The starting design is a nanobody (VHH) that does not settle into any reliable position on its target, the beta subunit of siroheme decarboxylase from Methanosarcina barkeri. Every structure here is predicted, and every effect on binding is computed from the predicted interface rather than measured.

Target sequence: MDKTDVKLLKLVQDGIPITHSPFKGFASELGISEQEVVDRLKNLQKAGKIRRFAASIGHRAIGITANAMCVWNVPDEQIETVGNIMAEFPEVTHCYERPRYPDWPYNLFTMVHSYTPEDCEKVAVRISEATGIRDYTLFFSEREFKKTGVRL

Starting nanobody: QVQLVETGGGLVQPGGSLRLSCTASGFTFRYYYMYWVRQAPGKGLEWLSGIANVNGNTSYARSVKGRFTISRDNAKNTLYLQMNSLQPDDTAVYFCVKVSMDLATLELSHYWGQGTQVTVSS

Residues are numbered sequentially along each chain, not by an antibody scheme. Each mutant is built from and compared with the working design, the best one so far.

## Mutant 1: L106G

L106G, in the binder's CDR3, leaves the modelled interaction about the same. Glycine removes a hydrophobic side chain and makes the backbone more flexible, but neither version has a dependable placement, so there are no contacts to interpret. The starting nanobody remains the working design.

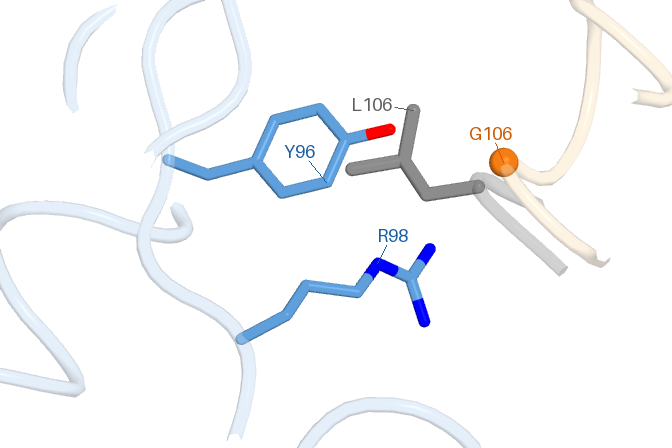
L106G near target Y96 and R98, with the old binder laid onto the new pose; close-ups show the old side chain in gray, the new in orange and target residues in blue. The close-ups each come from a single predicted structure, whose polar contacts are dashed; the text goes by what most predictions agree on, which may be fewer bonds.

## Mutant 2: Y31R and Y35R

With Y31R and Y35R in CDR1, the modelled interaction gets much stronger. The nanobody now has a defined position. Its R31 lies against target P117 and F140 and forms salt bridges with the helix residues E118 and E121. Its R35 pairs with target D103, in a loop, and hydrogen-bonds to that residue's backbone. Positive charge plausibly suits both acidic patches, though neither change can be credited alone. Both are carried forward.

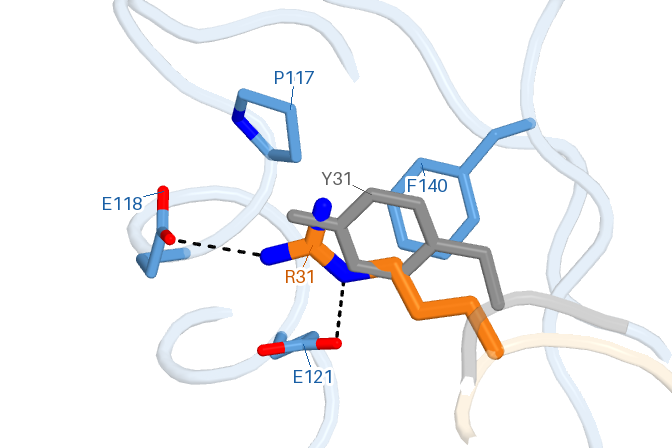
Y31R with target P117, E118, E121 and F140.

## Mutant 3: R35Y and N55R

Combining the reversal R35Y with N55R in CDR2 makes the modelled interaction much weaker. Binder Y35 touches target L152 in place of the arginine's bonds to D103. Binder R55 keeps the asparagine's hydrogen bond to the backbone of target R134, but brings like charges together. Binder N53 also loses its hydrogen bonds to target T137. Lost attraction and new repulsion may both contribute, and neither change is kept.

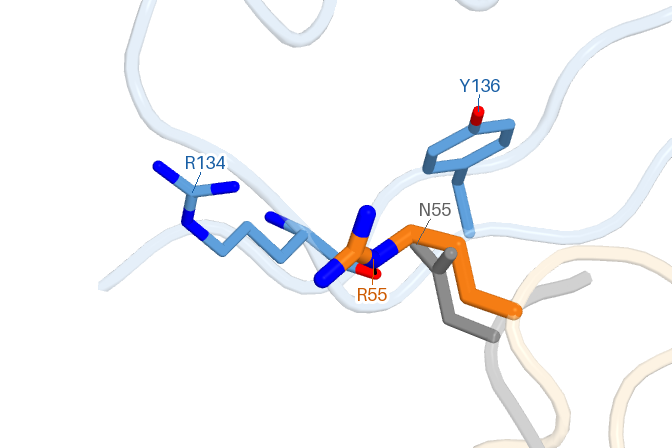
N55R beside target R134 and Y136.

## Mutant 4: M101L and L103Y

The CDR3 changes M101L and L103Y weaken the modelled interaction sharply. Binder M101 reaches a hydrophobic cluster of target M69, W104, F109 and F139, whereas the shorter, branched leucine misses W104 and F109. At binder position 103, tyrosine adds hydrogen bonds, mostly to backbone, but stops packing against target M69 and F139. The polar gains apparently fail to replace the nonpolar fit, and the working design stands.

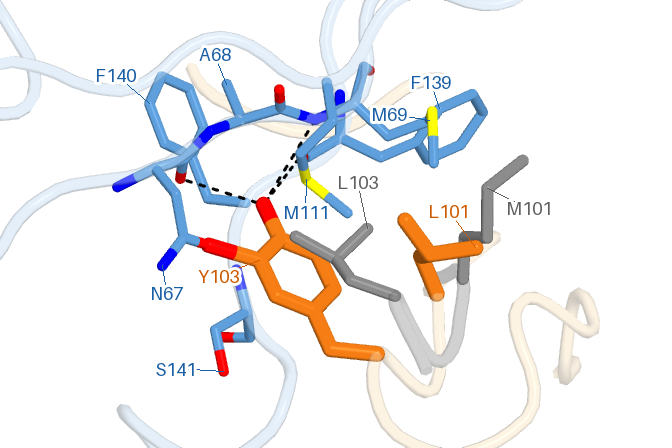
L103Y and M101L among target N67, A68, M69, M111, F139, F140 and S141.

## Mutant 5: R31Y and N57S

After R31Y in CDR1 and N57S in CDR2, the modelled interaction is essentially unchanged. Binder Y31 trades the salt bridges for a hydrogen bond to target E118 and rests on F140, V150 and L152. Binder S57 touches target D135, as the asparagine does. New CDR1 contacts with the target's C-terminus may offset the lost charge pairing, so R31 seems dispensable in this setting. The mutant is not adopted.

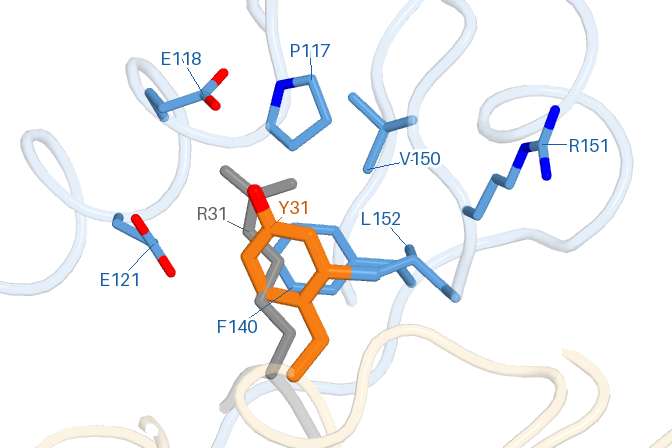
R31Y with target P117, E118, E121, F140, V150, R151 and L152.

## Mutant 6: Y33I and N55D

Y33I in CDR1 and N55D in CDR2 give a far weaker modelled interaction. Isoleucine retains the tyrosine's contacts with target T137 and F139 but not those with W104 and Y106. Aspartate only grazes target R134, and the hydrogen bond to its backbone disappears, perhaps because aspartate lacks asparagine's amide donor. Both changes are dropped.

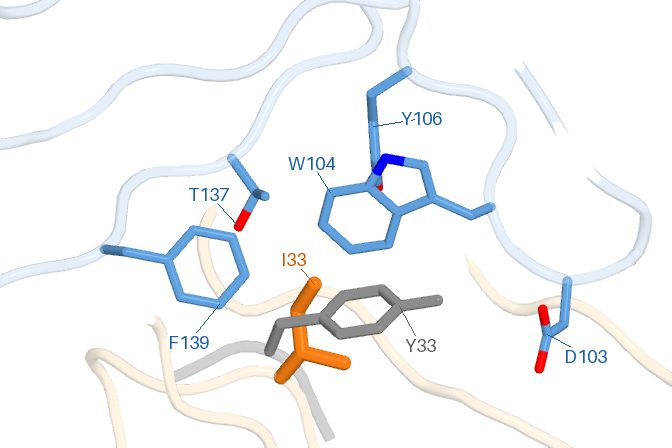
Y33I with target D103, W104, Y106, T137 and F139.

## Mutant 7: N57R and S100R

With N57R in CDR2 and S100R in CDR3, the modelled interaction gets weaker. Binder R57 adds contact with target R134 to that with D135. Binder R100 forms salt bridges with target E142 and E144, where serine offers a hydrogen bond to E142. These apparent gains do not explain the result, although placing R57 beside a target arginine may carry a cost. The working design stays as it is.

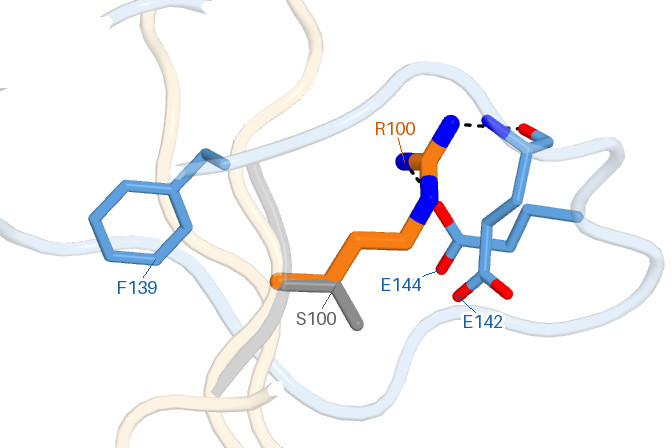
S100R near target F139, E142 and E144, with the old binder laid onto the new pose.

## Mutant 8: A52T

A52T, in CDR2, makes no real difference to the modelled interaction. Alanine only brushes target Y106, Y136 and T137, while the larger threonine sits against the latter two. Meanwhile binder L103 loses contact with target A68 and F139, which may cancel the local gain. Alanine stays.

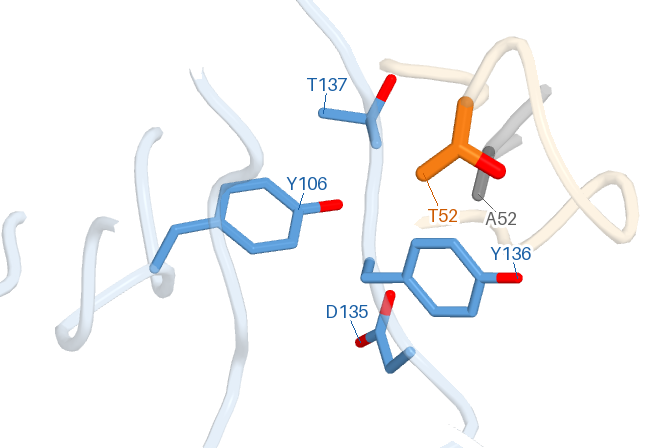
A52T with target Y106, D135, Y136 and T137.

## Mutant 9: N57W

N57W, in CDR2, makes the modelled interaction stronger. Where asparagine touches only target D135, tryptophan covers R134 as well and hydrogen-bonds to D135. Its broad ring, which carries an NH donor, probably suits this stretch. Elsewhere, binder R30 gains a salt bridge with target E118 and binder V54 meets target E121, though binder S100 loses its hydrogen bond to target E142. W57 joins the working design.

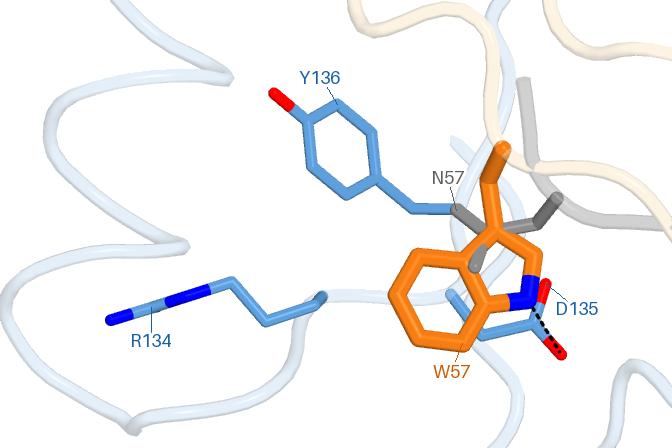
N57W beside target R134, D135 and Y136.

## Mutant 10: T28I and Y33L

The CDR1 changes T28I and Y33L strengthen the modelled interaction slightly. Binder position 28 has no persistent target contact before or after, and L33 keeps the tyrosine's contact with target F139 while giving up T137. The salt bridges from binder R31 to target E121 and from binder R35 to target D103 also go. The contacts leave this small gain unexplained, but both changes are carried forward.

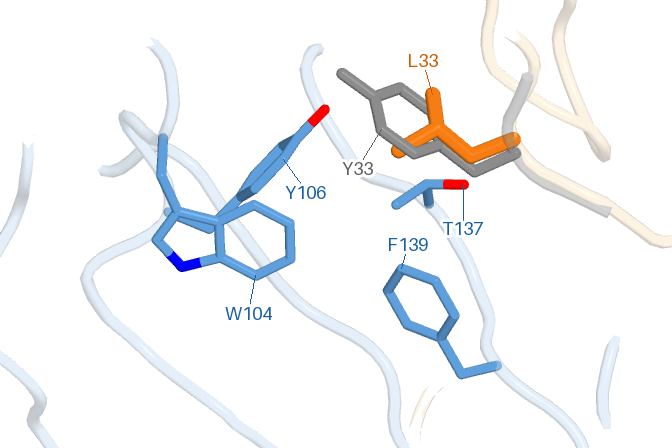
Y33L with target W104, Y106, T137 and F139.

## Mutant 11: W57Y

With W57Y in CDR2, the modelled interaction holds about level. Tyrosine still lies against target R134 and D135 but lacks the hydrogen bond to D135. This suggests that aromatic packing matters more here than that bond. The working design keeps tryptophan.

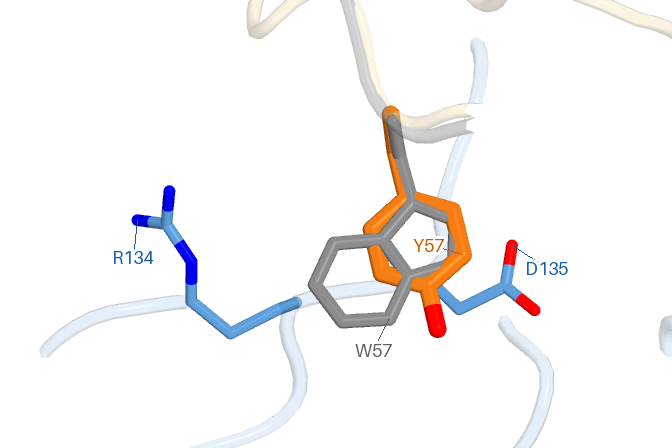
W57Y beside target R134 and D135.

## Mutant 12: R31Y and A52G

Pairing R31Y in CDR1 with A52G in CDR2 leaves the modelled interaction much weaker. Tyrosine replaces the salt bridge to target E118 with a hydrogen bond and adds contact with E121 and F145. Glycine, like alanine, hardly meets the target, but neighbouring binder N53 loses its hydrogen bond to target T137. Since R31Y is tolerated in mutant 5, a loosened CDR2 is a plausible cause, although the backgrounds differ. Neither change is kept.

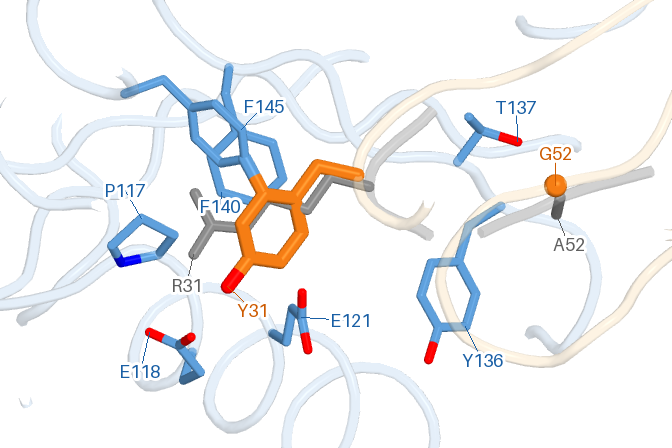
R31Y and A52G with target P117, E118, E121, Y136, T137, F140 and F145.

## Mutant 13: R35W

R35W, in CDR1, has little effect on the modelled interaction. Arginine's hydrogen bond to the backbone of target D103 gives way to glancing contact with D103 and W104. The working design already lacks the D103 salt bridge, so there may be little left to lose here. R35 is retained.

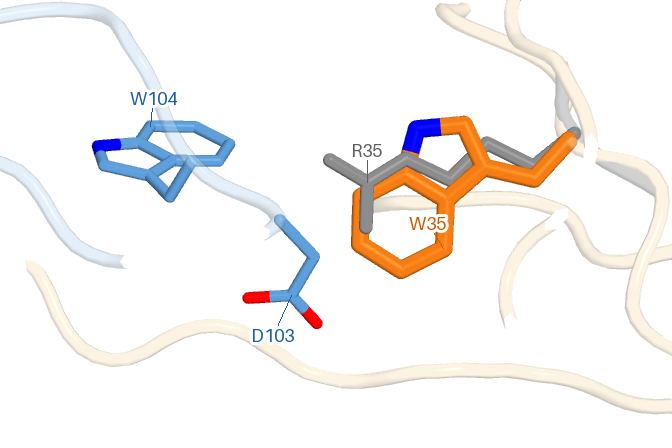
R35W near target D103 and W104.

## Mutant 14: N55G and W57S

When CDR2 takes N55G and W57S, the modelled interaction weakens greatly. Glycine loses both the hydrogen bond to the backbone of target R134 and the contact with Y136. Serine still hydrogen-bonds to target D135 but supplies none of tryptophan's packing. Shrinking both side chains probably leaves the loop too little to hold on with, and the mutant is set aside.

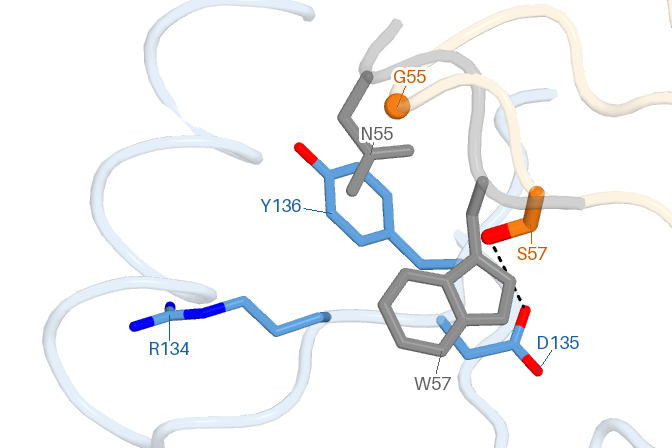
W57S and N55G with target R134, D135 and Y136.

## Mutant 15: R31F and N53L

R31F in CDR1 and N53L in CDR2 produce a much weaker modelled interaction. Phenylalanine preserves contact with target P117 and F140 but cannot form the salt bridge to E118. Leucine touches target E121 and L138, but forfeits asparagine's hydrogen bonds to T137 and the L138 backbone. Nonpolar contact seems a poor substitute for this set of polar bonds. The working design is unchanged.

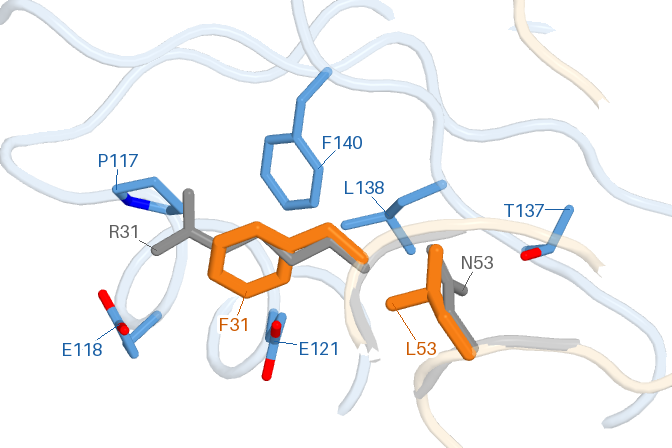
R31F and N53L with target P117, E118, E121, T137, L138 and F140.

## Mutant 16: N53M and M101I

With N53M in CDR2 and M101I in CDR3, the modelled interaction becomes far weaker. The nanobody no longer has a trustworthy placement, so its new contacts are unknown. Methionine cannot reproduce asparagine's hydrogen bonds to target T137 and L138, and branched isoleucine may fit poorly among target M69, W104, F109 and F139. Either could be responsible, and both are discarded.

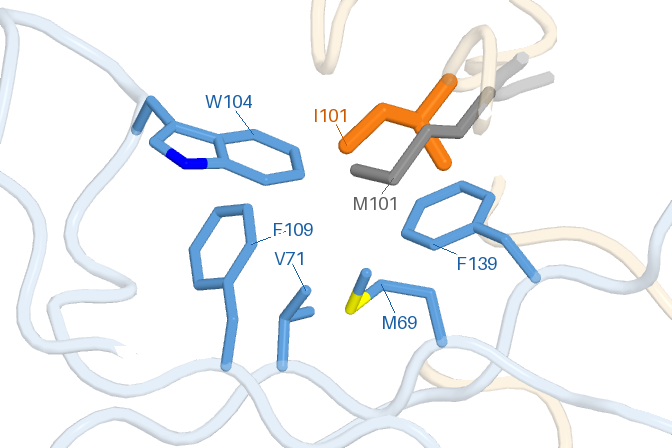
M101I with target M69, V71, W104, F109 and F139.

## Mutant 17: R31Q and N55V

R31Q in CDR1 and N55V in CDR2 weaken the modelled interaction by a wide margin. Glutamine stays on target F140 but loses P117 and the E118 salt bridge. Valine still meets target Y136, yet its side chain cannot hydrogen-bond to the R134 backbone. Each change removes a polar link, and their effects cannot be separated. Neither is carried forward.

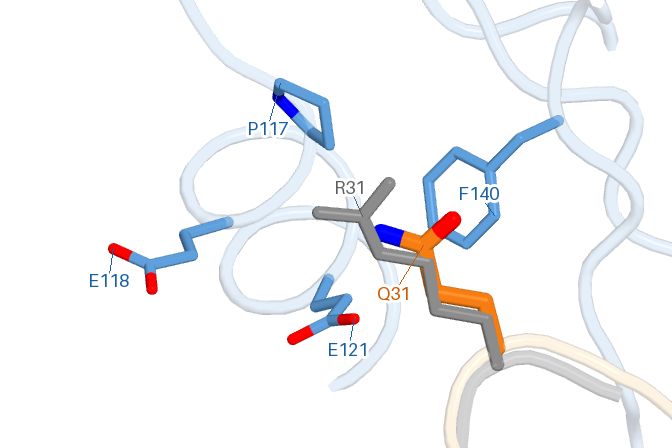
R31Q with target P117, E118, E121 and F140.

## Mutant 18: W57S and M101L

After W57S in CDR2 and M101L in CDR3, the modelled interaction is much weaker. Serine maintains contact and a hydrogen bond with target D135 but no longer covers R134. Leucine again misses target W104 and F109, as in mutant 4. The repetition suggests that methionine's reach matters, though M101L is never tried alone. The working design stands.

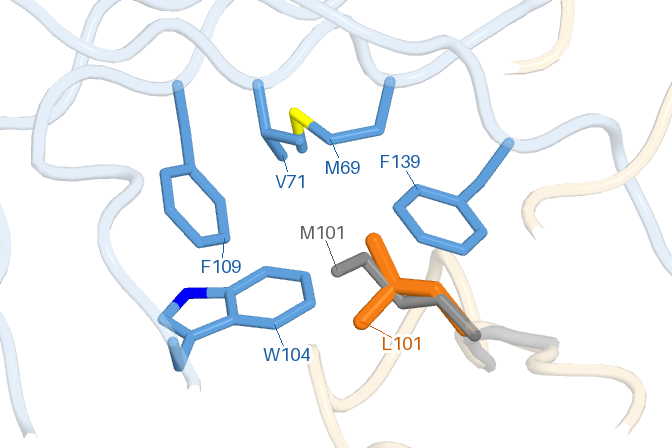
M101L with target M69, V71, W104, F109 and F139.

## The resulting design

The best design overall is mutant 10, which carries T28I, Y31R, Y33L, Y35R and N57W. Its modelled interaction is much stronger than that of the start, and its interface is predicted with confidence.

Final sequence: QVQLVETGGGLVQPGGSLRLSCTASGFIFRRYLMRWVRQAPGKGLEWLSGIANVNGWTSYARSVKGRFTISRDNAKNTLYLQMNSLQPDDTAVYFCVKVSMDLATLELSHYWGQGTQVTVSS

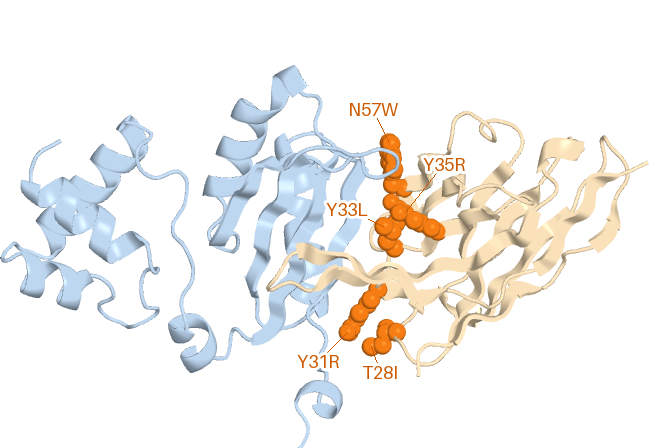
The whole final complex, with the target in pale blue, the binder in pale orange and the side chains that differ from the start as orange spheres.

## What this target wants

The predictions favor a hydrophobic centre around target M69 and F139. A long, flexible methionine at binder position 101 reaches on to target W104 and F109, while binder L103 spreads across the neighbouring strands. Binder L33 and V99 help cover target F139.

Around that centre, they favor positive charge facing acidic residues: binder R30 and R31 at the target helix bearing E118 and E121, and binder K98 at target E142. Arginines at binder positions 31 and 35 bring a large predicted gain together, although each proves replaceable in one setting.

Along target R134 to L138, the predictions favor hydrogen-bonding asparagines at binder positions 53 and 55 and an aromatic ring, tryptophan or tyrosine, at 57. They disfavor mutants that replace either asparagine, put a branched side chain at 101 or set an arginine beside target R134, though all of that evidence comes from paired changes.